Biochemist: The target is an ankyrin repeat-containing protein from Flavobacteriaceae.

Target sequence: MSLFKIIRENKYDKFINEFSEKDLTLTDSQKYNLLMVSIFEGAKEISFFLIDKGIDLNYQDKKGQTVLHHLAIYYDKHILIKILGNDIDINISDNYGNQALWSAVFNDKGFGKRTEMVKLLIDYGADPNHINNVNKSPIEISQIAGYKEVYKIMSESIS

Starting minibinder: MKKREFFKKFNDELLPLINASDEELIETAAKLLKKIPDVEDFTEEDKEEAIRLIETMIKIKYEKQ

Structure prediction before any mutation:
Amino acid sequence: MSLFKIIRENKYDKFINEFSEKDLTLTDSQKYNLLMVSIFEGAKEISFFLIDKGIDLNYQDKKGQTVLHHLAIYYDKHILIKILGNDIDINISDNYGNQALWSAVFNDKGFGKRTEMVKLLIDYGADPNHINNVNKSPIEISQIAGYKEVYKIMSESIS
Amino acid sequence: MKKREFFKKFNDELLPLINASDEELIETAAKLLKKIPDVEDFTEEDKEEAIRLIETMIKIKYEKQ
Repeated sequence: MSLFKIIRENKYDKFINEFSEKDLTLTDSQKYNLLMVSIFEGAKEISFFLIDKGIDLNYQDKKGQTVLHHLAIYYDKHILIKILGNDIDINISDNYGNQALWSAVFNDKGFGKRTEMVKLLIDYGADPNHINNVNKSPIEISQIAGYKEVYKIMSESIS
Repeated sequence: MKKREFFKKFNDELLPLINASDEELIETAAKLLKKIPDVEDFTEEDKEEAIRLIETMIKIKYEKQ
């Protein structure tokens, strides 16, 4: 049984029994690594285990996206804090020029569900003015979209 | 499908269309919204969230060039 199938079944004990450190570089047919799949599946204990084993947090999938971009979509505060407690480059741009802060703001959707993520990324040095491939920054899209809470967080960090 | 699968698919299929034609954006958005009946535990709030992503894509695309 592949490690990816074990993650999809959320079988932590089986995963750690079959895992070896050479597997940290495995990717699936979509070029997701083990951590990305575990975050997608909500397999939290496997996610923590992989982070503790030193999986590459800067790995980029087919779209140039890191686990931080994925967390903007499947937000989990505890996984985010765990990742930020390691040596990660939060400034990696995906294929659209978006850093994770841009993706967190976009996925807030104006409901405030990413305000924690936005705050944490800014505290770790994310740039609310970084423009993407269509010349839009995280703070600009929050203003354009009317996402008032994340706009306030970012505007206060600049002033 | 699960709610998180839906929103991943939404992001993956809509975000590349920021430079595409309006027809492509609208057609893709309509196709994605038609999947909602197959999504487990999909609330009216979740539907509003999906619509917000589309609206935000449109606003970003047509904000003064």

Structural biologist: All structures and binding outcomes here are computer predictions, not measurements.

Biochemist: Describe the change in predicted affinity when the binder receives E5M, N11V and E49Q together.

Structural biologist: Predicted affinity falls. In helix 1, M5 loses glutamate's contact with target F40, and V11 keeps target I73 but cannot hydrogen-bond to N107. In helix 3, neutral Q49 gives up the salt bridges to target K109 and K113. Any of these losses could matter.

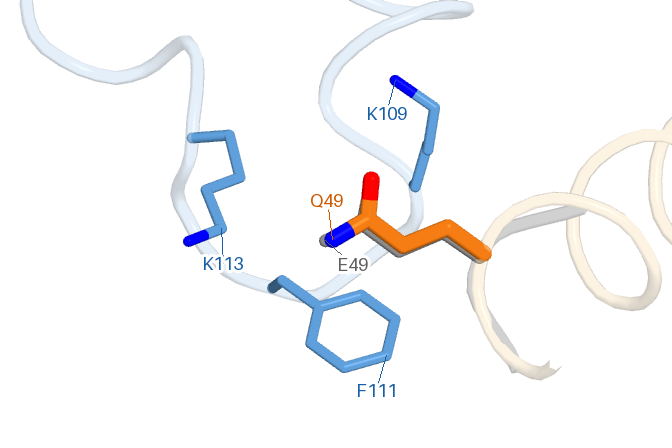
E49Q beside target K109, F111 and K113, with the old side chain gray, the new one orange and target residues blue. Throughout, dashed lines are the polar contacts of just the one model drawn; the text follows the consensus of the predictions, so the two can differ.

Biochemist: What's the binding verdict on K8R?

Structural biologist: Unfavorable: weaker predicted binding. Arginine still lies against target F40 and Y74, but trades lysine's hydrogen bond to Y32 for one to Y74. Binder E5 also loses touch with F40. The starting sequence remains the working design.

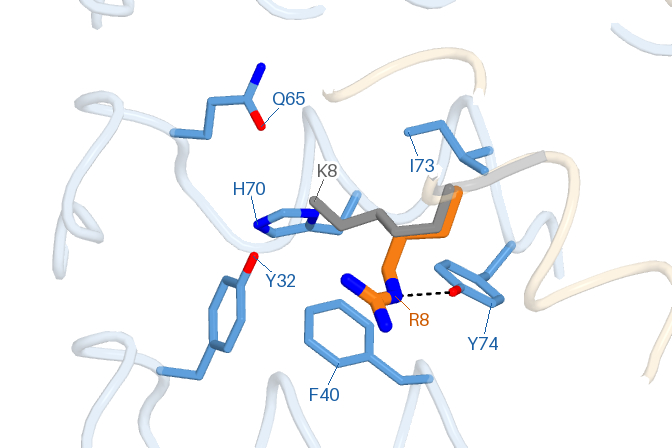
K8R near target Y32, F40 and Y74.

Biochemist: Claim: the L53D variant binds better than the working design. Agree or disagree?

Structural biologist: Disagree; it is predicted to bind worse. This helix 3 leucine rests on target F106 and K109. Aspartate forms a salt bridge with K109, but binder E49 loses its own. A charge probably also suits the F106 ring less than leucine does.

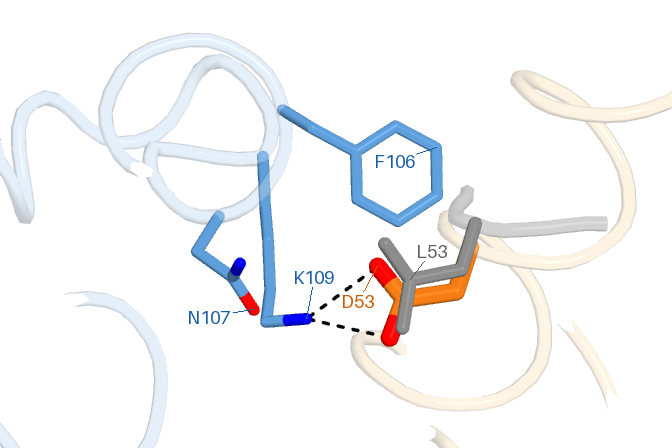
L53D with target F106, N107 and K109.

Biochemist: Does I18L do anything to binding at all?

Structural biologist: Yes, it strengthens predicted binding, and it enters the working design. Both side chains touch target V134 from helix 1. Leucine branches farther from the backbone and generally favors helices, which may help, but the contacts show no clear cause.

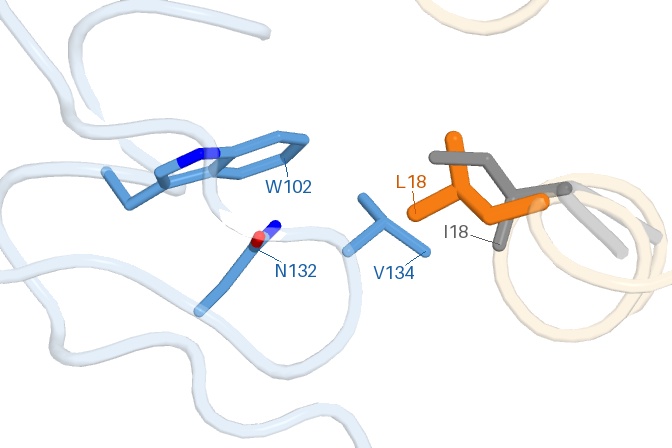
I18L near target W102, N132 and V134.

Biochemist: How does predicted affinity change with K8L?

Structural biologist: It falls. Leucine nestles against target F40 and Y74 but cannot make lysine's hydrogen bond to Y32. Arginine lost that bond too, so it may contribute here.

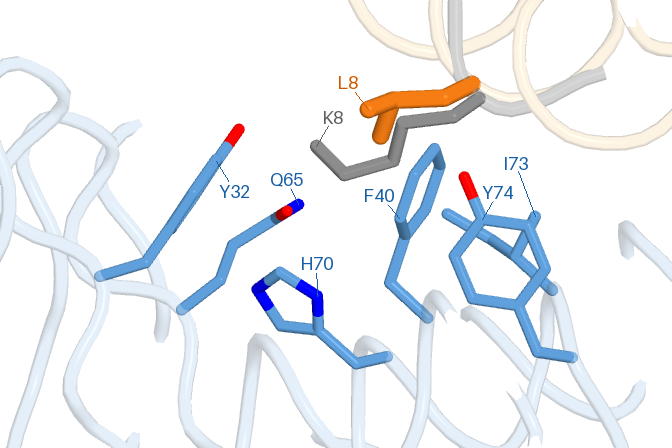
K8L among target Y32, F40 and Y74.

Biochemist: What's the verdict on E48K?

Structural biologist: Indifferent: no real change in predicted binding. This helix 3 position only grazes target F111 with either side chain, which may be why reversing its charge matters so little. E48 stays.

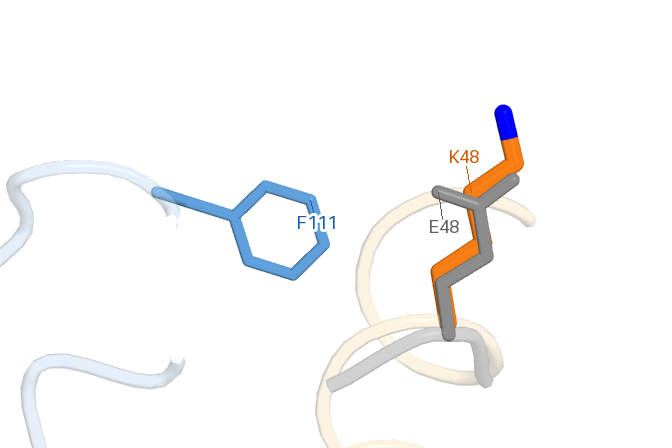
E48K next to target F111.

Biochemist: Claim: E48N makes a better binder than the working design. Agree?

Structural biologist: Disagree; the prediction is about equal. Neutral asparagine skims target F111 just as glutamate does. As with E48K, binder R52 picks up target Y147 without evident benefit, and the replacement is left out.

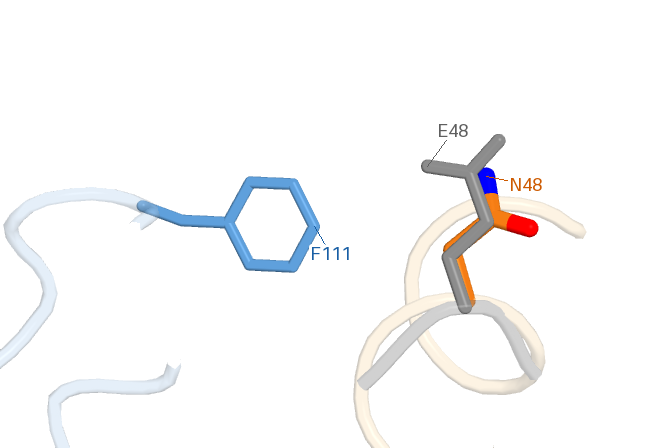
E48N next to target F111.

Biochemist: Does T56Y affect binding?

Structural biologist: Yes, it greatly weakens predicted binding. In helix 3, threonine fits against target F106, A145 and Y147, hydrogen-bonding to Y147. Tyrosine reaches the target's I141 backbone instead, while binder F7 and L15 lose contacts. The ring probably demands more room than this site offers.

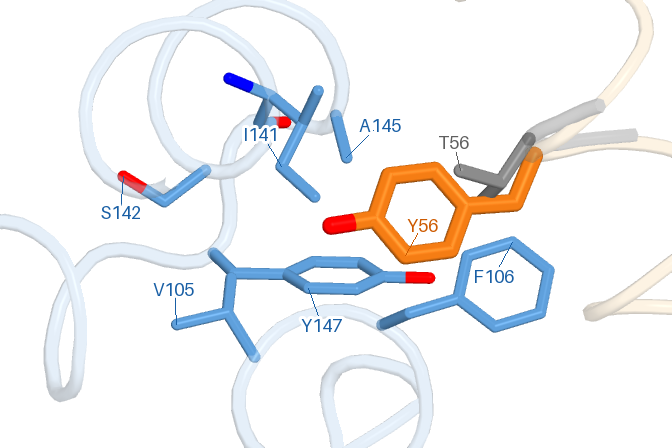
T56Y among target F106, I141, A145 and Y147.

Biochemist: Describe the change in predicted affinity from K8R, Y62K and E63S together.

Structural biologist: Predicted affinity rises, and all three join the working design. R8 again exchanges the hydrogen bond to target Y32 for one to Y74. Position 62 has no lasting target contact either way. S63, in the loop after helix 3, keeps target I144 and adds a hydrogen bond to K136. Since K8R alone hurt the starting design, the other replacements may be responsible, but neither is isolated.

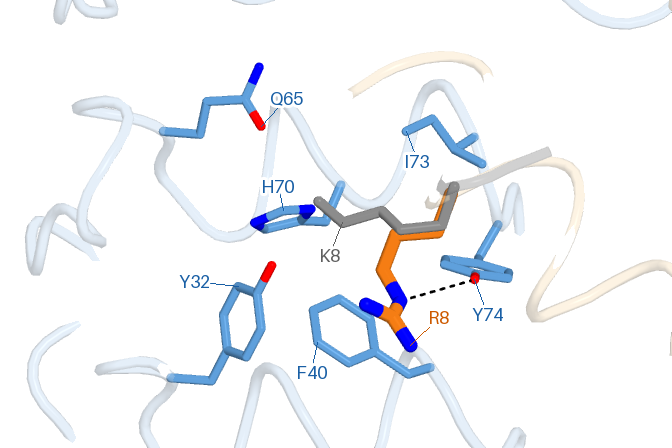
K8R, from the combined variant, near target Y32, F40 and Y74.

Biochemist: What's the binding verdict on R52F?

Structural biologist: Unfavorable: much weaker predicted binding. From helix 3, arginine leans on target F111 and hydrogen-bonds to the backbone of K109. Phenylalanine touches both residues but has no side-chain donor, which suggests that packing cannot replace that bond.

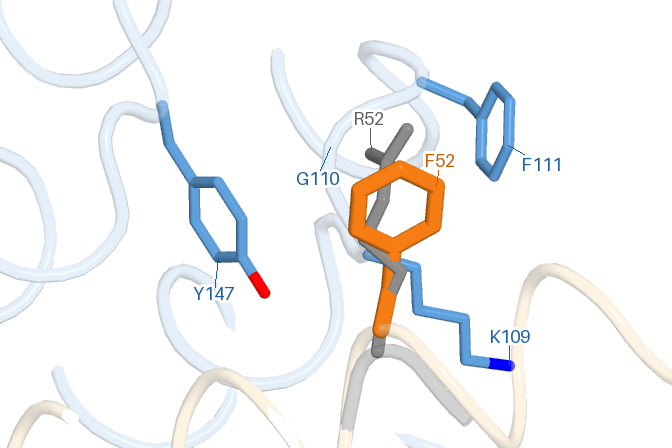
R52F beside target K109, G110, F111 and Y147.

Biochemist: Claim: the E49D variant outbinds the working design. Agree or disagree?

Structural biologist: Disagree; it is predicted to bind far worse. Aspartate keeps the salt bridge to target K113 but loses the one to K109, along with the F111 contact. Binder R52 also loses its hydrogen bond to the K109 backbone. The charge is unchanged, so glutamate's extra reach seems important.

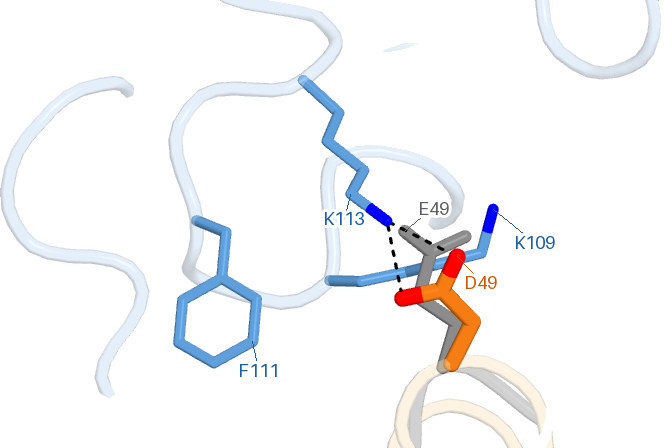
E49D with target K109, F111 and K113.

Biochemist: Does F10I do anything to binding?

Structural biologist: Yes, predicted binding strengthens, and the working design takes it on. Neither residue at this helix 1 position contacts the target consistently, so the interface offers no explanation. An effect on the binder's own packing is possible.

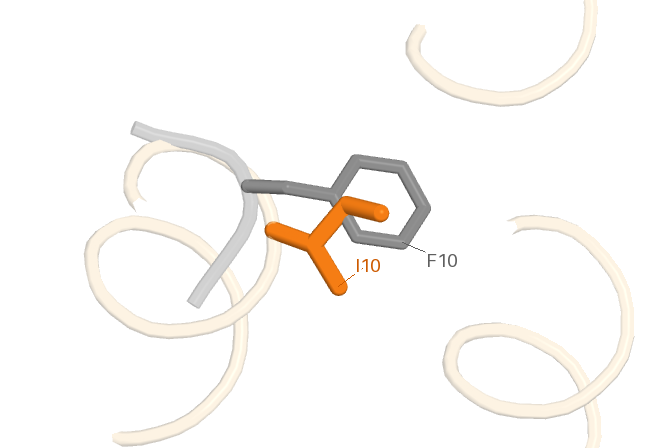
F10I, with no target residue near enough to show.

Biochemist: What happens to predicted affinity with R8V, D12K and T56K together?

Structural biologist: It falls sharply, and the variant has no reliable placement on the target, so its contacts are unknown. In the working design, R8 touches target F40, D12 forms a salt bridge with target K63, and T56 bonds to target Y147. Lysine might repel K63 from position 12 or crowd the site at 56, but the effects cannot be separated.

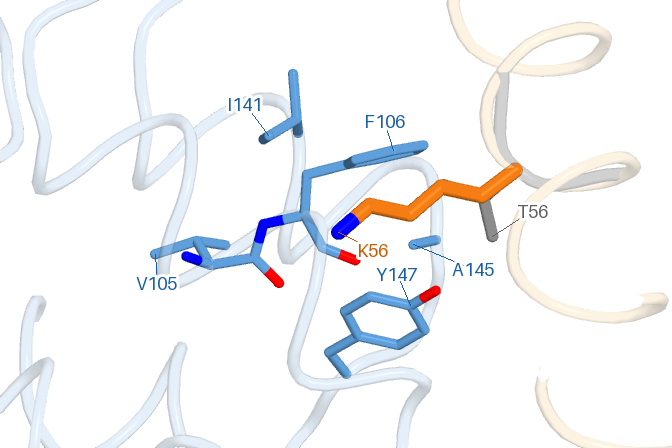
T56K, laid onto the earlier design's pose, near target F106, A145 and Y147.

Biochemist: What's the verdict on E48K in the current working design?

Structural biologist: Indifferent: predicted binding hardly moves. Lysine, like glutamate, only brushes target F111, consistent with a position at the rim of the interface. E48 is retained.

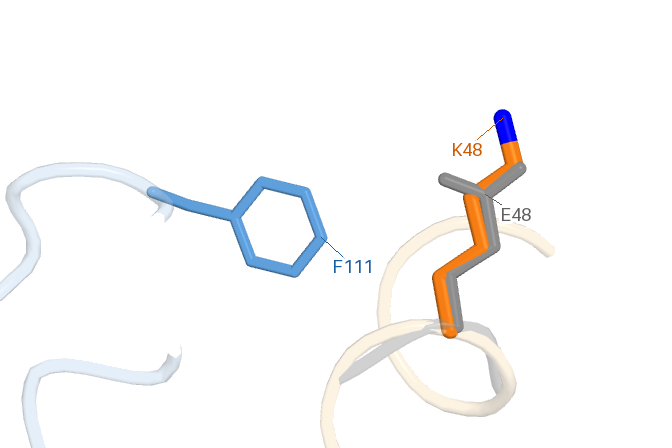
E48K in this background, beside target F111.

Biochemist: Claim: E13D improves on the working design. Agree?

Structural biologist: Disagree; predicted binding is about equal. Neither acid makes a persistent target contact from this spot in helix 1, so shortening it presumably costs the interface nothing. E13 stays.

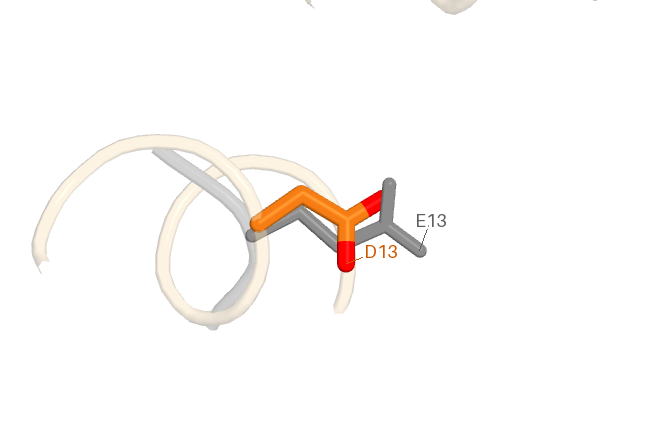
E13D, with no target residue close enough to draw.

Biochemist: Does L53F change binding at all?

Structural biologist: Yes, it weakens predicted binding severely. Phenylalanine keeps target F106 and K109 and adds N107, but binder R52 loses its hydrogen bond to the K109 backbone, and E49 no longer packs against that lysine. As with aspartate, neighboring contacts to K109 suffer, suggesting that leucine's size and nonpolar character both suit the site.

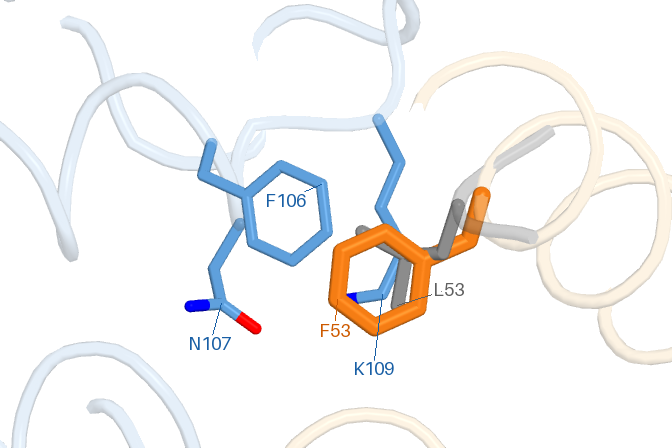
L53F with target F106, N107 and K109.

Biochemist: Which design comes out best overall?

Structural biologist: The one carrying K8R, F10I, I18L, Y62K and E63S. It is predicted to bind far better than the start, and its modelled interface is confident.

Final sequence: MKKREFFRKINDELLPLLNASDEELIETAAKLLKKIPDVEDFTEEDKEEAIRLIETMIKIKKSKQ

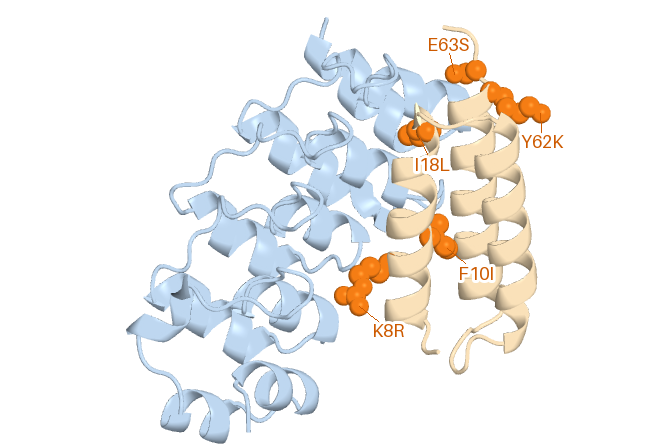
The final complex, with the target pale blue, the binder pale orange and side chains that differ from the start as orange spheres.

Biochemist: What does this target want from a binder?

Structural biologist: The predictions favor a closely fitted helix 3. Binder position 49 suits glutamate, long enough to touch target K109 and F111 while pairing with K113. Position 52 suits arginine, bonding to the target's K109 backbone. Position 53 suits leucine against target F106, and 56 a small threonine that bonds to target Y147. Binder M57 and I60 add nonpolar contact with F106, though neither is varied.

On helix 1, leucine is favored over isoleucine at 18, beside target W102 and V134, and isoleucine over phenylalanine at 10, for reasons the contacts leave open. Binder R4 and R8 meet target F40, D12 pairs with target K63, and L15 covers target Y96 and W102. R8, K62 and S63 are supported only as a group, while positions 13 and 48 tolerate the replacements tried.

The predictions argue against aromatic rings at binder positions 52, 53 and 56, aspartate at 49 or 53, and leucine at 8. Here, a new contact often fails to make up for disturbing existing ones, especially around target K109.